The target was a dUTPase from Bacillota, with this sequence: MDKLEKIFYLQKKLDDKIIQQRNVEFDLEIWIEKEVLAIISELAELLNETNFKWWKNPKKIDNSAIKGEIIDVFHFVISICLKVGITPQELYDAYLDKNKENILRQEGLTEKKGYSLNE

The starting binder was a 122-residue nanobody (VHH): EVQLLESGGGEVQPGGSLRLSCAASGFTISNYYLSWYRQAPGKQREWVSVILPLGGYDYAESVKGRFTISRDNAKNTLYLQMSSLRAEDTAVYYCTSDKGYGYTYGSGLEYWGQGTLVTVKP

Predicted structure:
Amino acid sequence: MDKLEKIFYLQKKLDDKIIQQRNVEFDLEIWIEKEVLAIISELAELLNETNFKWWKNPKKIDNSAIKGEIIDVFHFVISICLKVGITPQELYDAYLDKNKENILRQEGLTEKKGYSLNE
Amino acid sequence: EVQLLESGGGEVQPGGSLRLSCAASGFTISNYYLSWYRQAPGKQREWVSVILPLGGYDYAESVKGRFTISRDNAKNTLYLQMSSLRAEDTAVYYCTSDKGYGYTYGSGLEYWGQGTLVTVKP
């Protein structure tokens, strides 16, 4: 089984179970807003695993907790993909295209950065 | 309209084989999650198997190695090849389809067939 396809399948089953159990019915726009808020919440949890608060005593960093928060964010990203209709194949292809474009942009910035005064 | 029609159920001796079919109409199965479920008398409905649009599949532990899920996109049909059948496989078998991607208002829409009875005699 393709691992990306399995991730999407399992996420769909989880999302459907939650919707059924909670008897939730939202428009797509509202779903996107709520899932983005959930991501923001998980990113805050991820930050809490760092020592970003300069006014507090440092704590020992827990890598397992950090990995867990990253996976939580990932769940919501896949959930949004499912709702907007991005398939595993579309996600893979889009990533490859974007990655290629980003590499080319860095090469252009590297070649031009430093002396560009075209004003 | 969407319709799923199971067939191929019947009576079989232990150790025997059956092939279930699920003909779909009103949609093209190639982009759908397609599943088999079963329900024995007096028991909860249980998942049996799934086949995914890109060819991935999975099985419940109780049927692994004995059942094979497949599909024929040209015939728009889902199959379940059952072998080494046991008395505990006796159930009504249902096929289902779920688009899997894209939002539909009301969400959670799955289409279910009417079911086909499989009886494995003791």

The site was mostly helical. Near the target's N-terminal Met1, a helix presented Tyr9 and Ile19 among the charged Glu5, Lys12, Lys13 and Asp16. The stretches from Glu25 to Trp31 and from Leu82 to Pro88 added loop backbone and hydrophobic side chains.

Variants were ranked one after another against the best so far, called the working design. All structures and binding changes here were predicted by computation, and none was checked by experiment. Residues are numbered sequentially along each chain, without an antibody numbering scheme.

Trial 1 made the substitution P53Q in the binder's CDR2 loop, and computed binding went down. Neither the starting design nor this variant could be placed reliably on the target, so contacts offered no explanation. Proline restricts the backbone, and losing it may have loosened the loop.

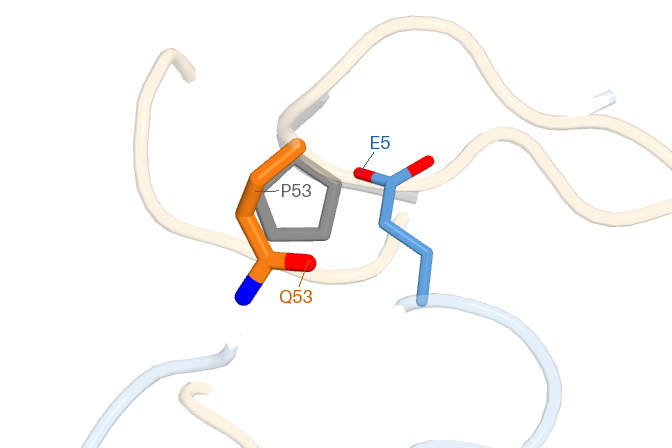
P53Q near target Glu5, with the old side chain in gray, the new one in orange and the target in blue. Here and below, any dashes link polar atoms that lie close in one sampled model; a bond that most other predictions lack is treated as absent in the text.

Trial 2 paired P53A with G100R in CDR3, and the variant underperformed in silico. Again there was no trustworthy pose. The result fitted a useful role for the binder's Pro53, but the long, charged arginine could equally have been responsible. The starting sequence remained the working design.

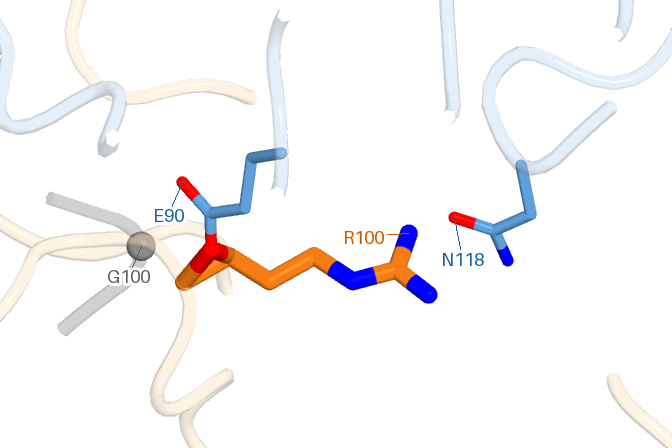
G100R near target Glu90 and Asn118, with the old binder laid onto the new pose.

With Y101V in trial 3, the modelled interaction got stronger. The binder now had a well-defined pose, in which Val101 of CDR3 rested against target Leu82, Gly85 and Thr87. A hydrophobic side chain plausibly suited that uncharged patch, although without a reliable earlier pose there was no telling what the tyrosine had done. This variant became the working design.

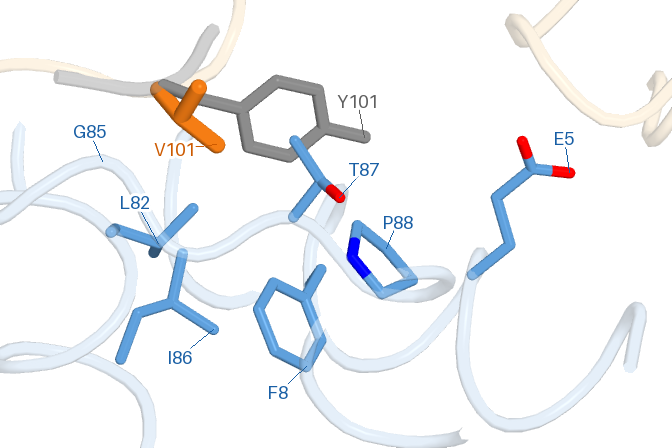
Y101V among target residues including Phe8, Leu82, Gly85, Thr87 and Pro88.

Trial 4 combined L54S in CDR2 with Y105P in CDR3, and the pair was predicted to be beneficial. The binder's Leu54 had lain against target Met1 and Glu5, with a backbone hydrogen bond to the latter. Ser54 gave up the packing but hydrogen-bonded to Glu5, a natural partner for a hydroxyl. Binder Tyr105 had packed against target Glu25 and Phe26, whereas proline only grazed those two and Asp27.

Elsewhere, the backbones of binder Tyr57 and Lys99 gained hydrogen bonds to target Met1 and Lys12, respectively, and binder Leu109 met target Asp16. Packing was lost between binder Leu52 and target Tyr9, and between binder Tyr103 and target Phe26. Neither substitution could be credited alone, and both were carried forward.

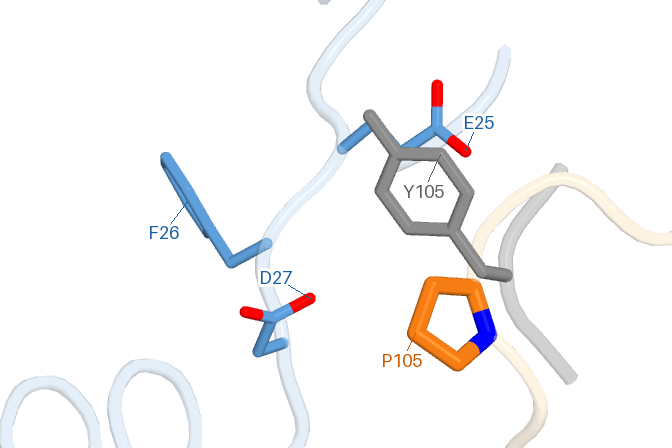
Y105P beside target Glu25, Phe26 and Asp27.

Trial 5 introduced L52H, G106K and E110Q, and computed binding fell sharply. In the working design, Leu52 in CDR2 packed against target Met1 and Glu5. In CDR3, the Gly106 backbone hydrogen-bonded to target Glu25, and Glu110 formed a salt bridge with target Lys13. The variant had no dependable pose and was dropped. A more polar residue at 52, a less flexible backbone at 106 or the missing charge at 110 could each have contributed.

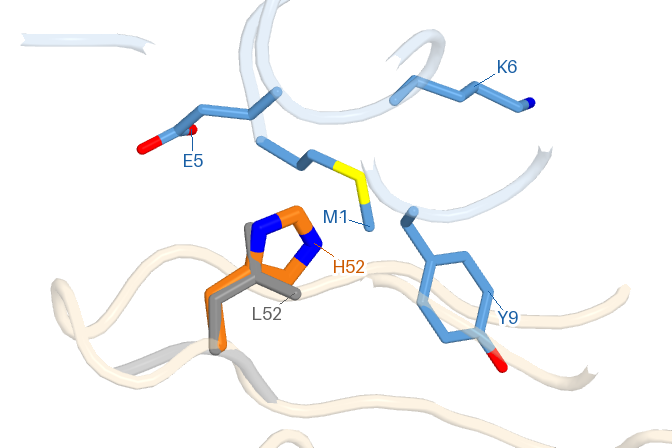
L52H near target Met1, Glu5, Lys6 and Tyr9, with the variant laid onto the earlier design's pose.

G102L, alone in trial 6, was predicted to be strongly deleterious. This CDR3 glycine had made a backbone-to-backbone hydrogen bond with target Leu82, and with leucine in its place the binder could no longer be positioned with confidence. Glycine permits close approaches and unusual backbone angles, either of which the bond may have required. The glycine stayed.

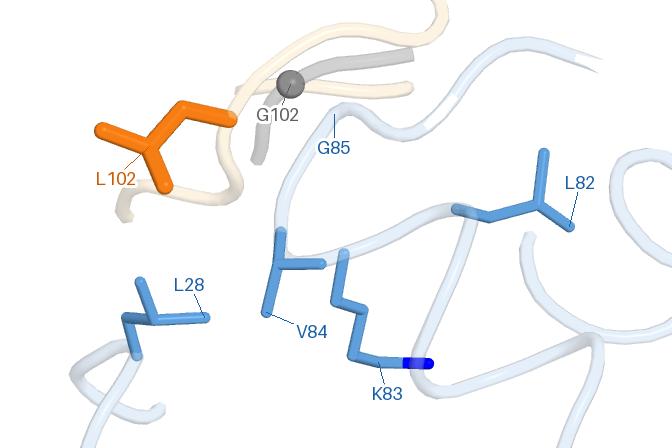
G102L with target Leu28 and the stretch from Leu82 to Gly85.

Trial 7 restored the original tyrosine through V101Y, and it outperformed the working design in silico. The ring kept valine's contacts with target Leu82, Gly85 and Thr87 and also reached Pro88, so fuller coverage of the patch was a likely reason. The opposite substitution had been favored in trial 3, before the binder carried Ser54 and Pro105, which suggested that the ring's value depended on how the surrounding loops sat. Tyr101 was kept.

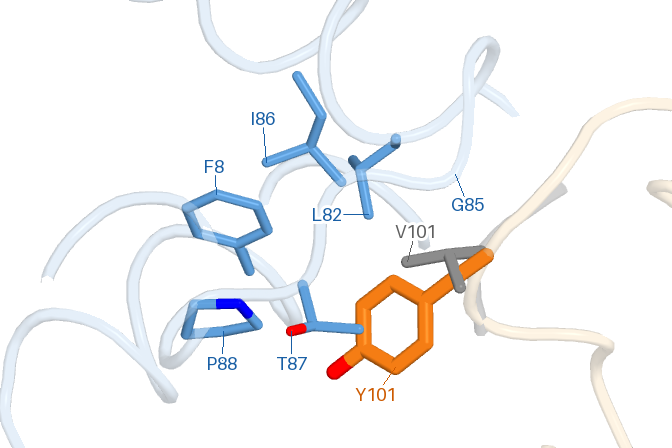
V101Y with target Phe8, Leu82 and the stretch from Gly85 to Pro88.

In trial 8, Y57T and P105Y together made the modelled interaction weaker. Position 57 in CDR2 only brushed target Met1, whether as tyrosine or threonine. Binder Tyr105 packed against target Glu25 and Phe26 more fully than proline had, and binder Tyr103 gained contact with target Asp27. These added contacts did not explain the decline, though proline may have helped by holding CDR3 in shape. The pair was set aside.

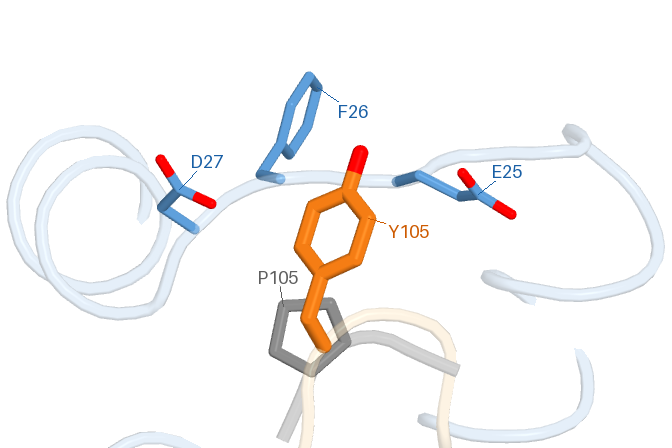
P105Y beside target Glu25, Phe26 and Asp27.

Trial 9 brought together Y57T, G100A and G108D, and computed binding rose substantially. Binder position 57 still just skimmed target Met1, and Ala100, like the glycine before it, made only light contact with target Lys12 and Leu82. The clearest difference was at 108 in CDR3, where glycine had hardly touched target Lys12 and Asp16 and aspartate now packed against Asp16 and Ile19. The backbone of neighboring binder Ser107 also gained a hydrogen bond to target Lys12.

Two aspartates are not natural partners, so added packing or a stiffer loop with two fewer glycines seemed likelier explanations than direct attraction between them. The trial did not separate the three substitutions, and all entered the working design.

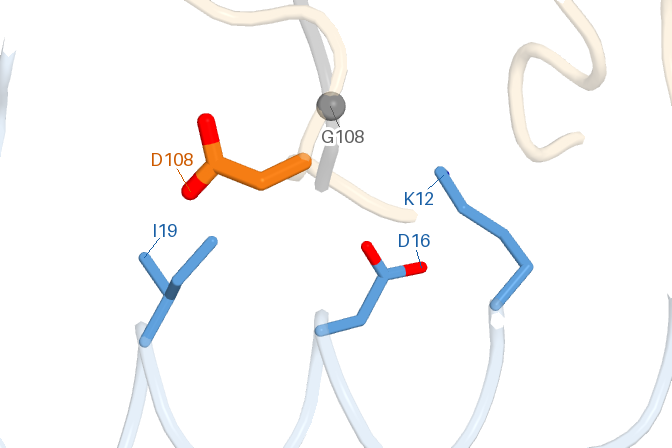
G108D near target Lys12, Asp16 and Ile19.

The trial 10 variant, carrying V50Y, A100R and S107T, underperformed by a wide margin in silico. Tyr50 in CDR2 leaned on target Tyr9 as valine had, and Arg100 in CDR3 made only glancing contact with target Glu5, Leu82 and Pro88. Binder Thr107 lost serine's backbone bond to target Lys12, while binder Leu52 and Asp58 both came off target Met1. The extra bulk may have shifted the loops, and none of it was kept.

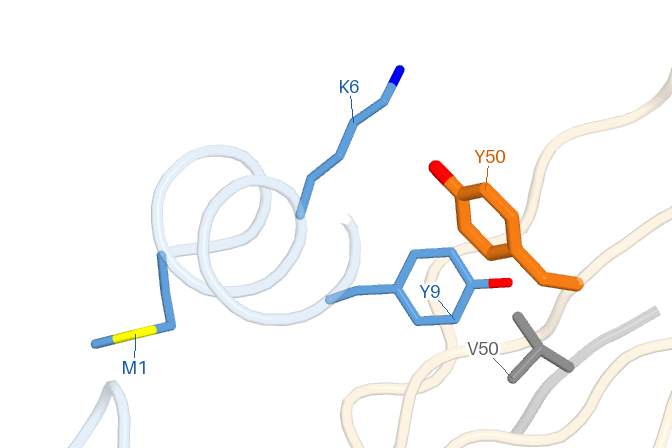
V50Y near target Met1, Lys6 and Tyr9.

Trial 11 tested T57Y by itself, and it was predicted to be neutral. Both residues made only marginal contact with target Met1, and Thr57 stayed. This indifference suggested that P105Y had driven the loss in trial 8, and that G100A, G108D or both had driven the gain in trial 9.

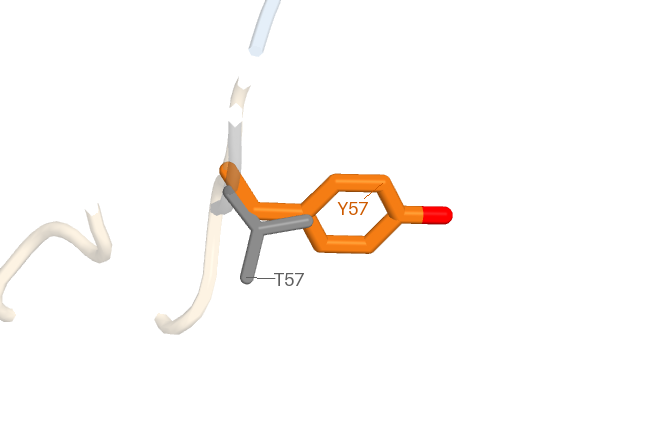
T57Y, with no target residue close enough to be drawn.

The modelled interaction got much weaker with G56Y, D58E and D98E in trial 12. In CDR2, position 56 went from grazing target Met1 to packing against Asp2, and position 58 left Met1 for a salt bridge with target Lys6. In CDR3, Glu98 kept aspartate's salt bridges to target Lys12 and Lys13, along with its proximity to the like-charged Asp16.

Binder Ser54, Gly106 and Leu109 gained contacts, but Leu52, Ser107 and Asp108 lost theirs with target Met1, Lys12 and Ile19, respectively. The longer side chains may have displaced a better arrangement, a cost the extra salt bridge apparently did not cover. The working design was unchanged.

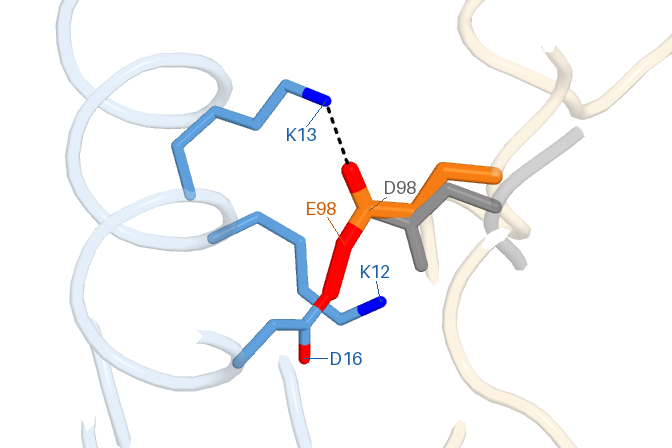
D98E near target Lys12, Lys13 and Asp16.

G56M in trial 13 left computed binding about the same. Methionine lay against target Asp2 and Glu5, where glycine had only brushed Met1. A hydrophobic side chain probably had little to gain from these acidic neighbors, and the binder kept Gly56.

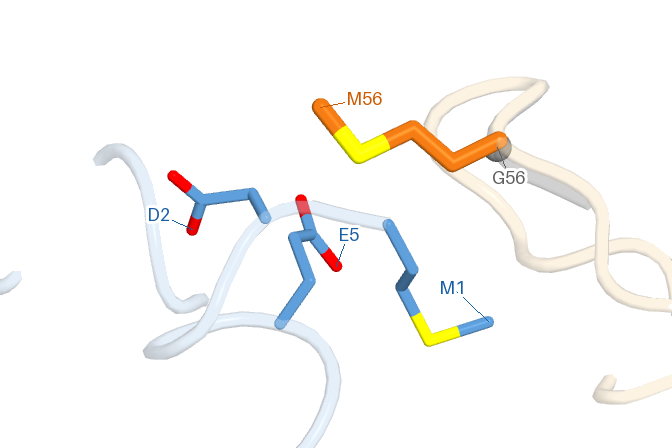
G56M near target Met1, Asp2 and Glu5.

Trial 14 combined Y101S with E110R, and computed binding dropped steeply. Of the target patch covered by the binder's tyrosine, serine reached only Gly85. Arginine replaced the salt bridge to target Lys13 with a meeting of positive charges. Binder Asp98 and Ser107 also lost their bonds to target Lys12, and binder Tyr103 left target Leu28, although binder Leu109 gained packing against target Asp16 and Ile19. Either substitution could plausibly have done harm, and neither was retained.

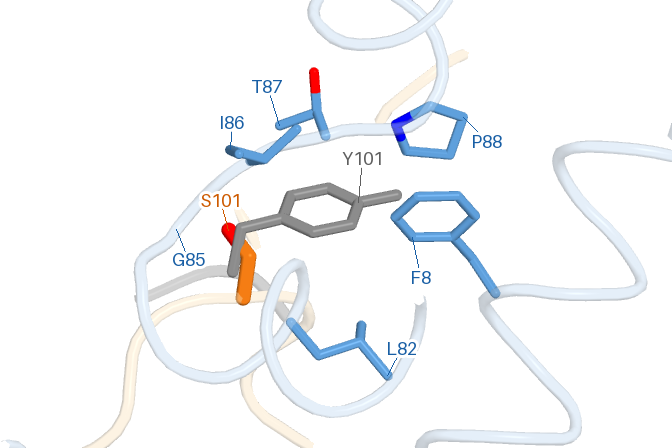
Y101S with target Phe8, Leu82 and the stretch from Gly85 to Pro88.

Trial 15 made S54N, T57K and Y101F, and the variant roughly matched the working design in silico. Asparagine preserved the hydrogen bond to target Glu5, lysine remained at the fringe of target Met1, and phenylalanine covered the same patch as tyrosine. The ring at binder position 101 therefore appeared to matter more than its hydroxyl. With no clear gain, the working design stood.

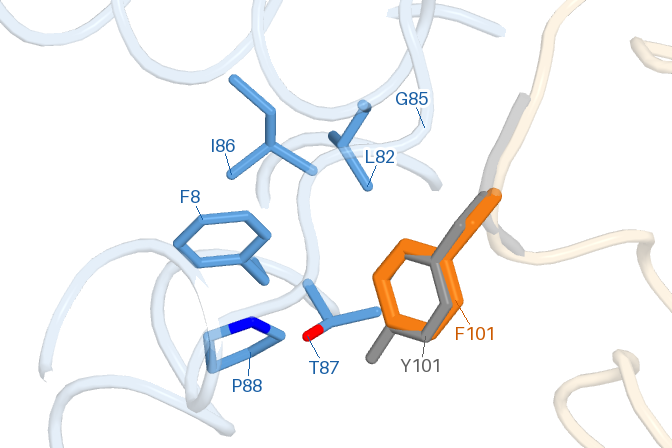
Y101F with target Phe8, Leu82 and the stretch from Gly85 to Pro88.

In trial 16, T57K with Y101K was predicted to be highly deleterious. Binder Lys57 again scarcely met target Met1, while Lys101 kept target Gly85 and Thr87 but lost the hydrophobic Leu82 and Pro88. Binder Ser35 and Pro105 gained contacts, whereas Leu52 came away from target Tyr9 and Ser107 from target Lys12. Since T57K had been tolerated in trial 15, trading the ring for a flexible, charged side chain was the likelier cause. The variant was not adopted.

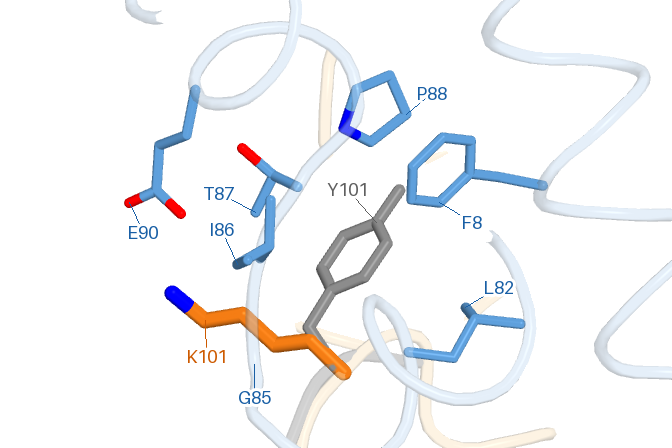
Y101K among target residues including Leu82, Gly85, Thr87, Pro88 and Glu90.

The best design of the series came from trial 9. It carried L54S, Y57T, G100A, Y105P and G108D, had a confidently modelled interface, and far outperformed the start in silico.

Its sequence was: EVQLLESGGGEVQPGGSLRLSCAASGFTISNYYLSWYRQAPGKQREWVSVILPSGGTDYAESVKGRFTISRDNAKNTLYLQMSSLRAEDTAVYYCTSDKAYGYTPGSDLEYWGQGTLVTVKP

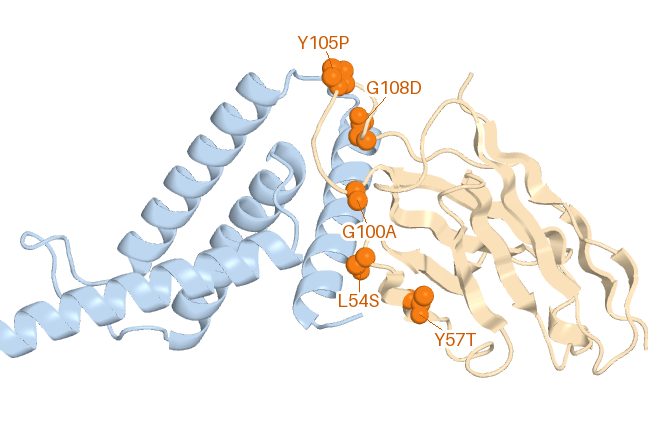
The final complex, with the target in pale blue, the binder in pale orange and the side chains that differ from the start as orange spheres.

For this target, the predictions favored a CDR3 that fitted closely against the stretch from Leu82 to Pro88. In the later designs, that meant an aromatic ring at binder position 101, tyrosine or phenylalanine, followed by glycine at 102 for the backbone bond to target Leu82. Binder Tyr103 was never varied, but it packed against target Leu28, Trp31 and Lys83 and hydrogen-bonded to Phe26, Trp31 and Lys83.

Along the target's N-terminal helix, the favored binder placed acidic residues at 98 and 110 against the Lys12 and Lys13 pair, with backbone bonds from positions 99 and 107 to Lys12. Binder Tyr33, Val50 and Leu52 supplied hydrophobic packing around target Tyr9, Leu52 and Asp58 met target Met1, and a small polar residue at 54 suited target Glu5. Binder Ala100, Pro105 and Asp108 were also favored, though only as parts of combinations.

Binder positions 56 and 57 tolerated some variety without predicted gain. The models argued against leucine at 102 and, less directly, against serine or lysine at 101, loss of the negative charge at 110, and several larger side chains at once where the loops already fitted the target.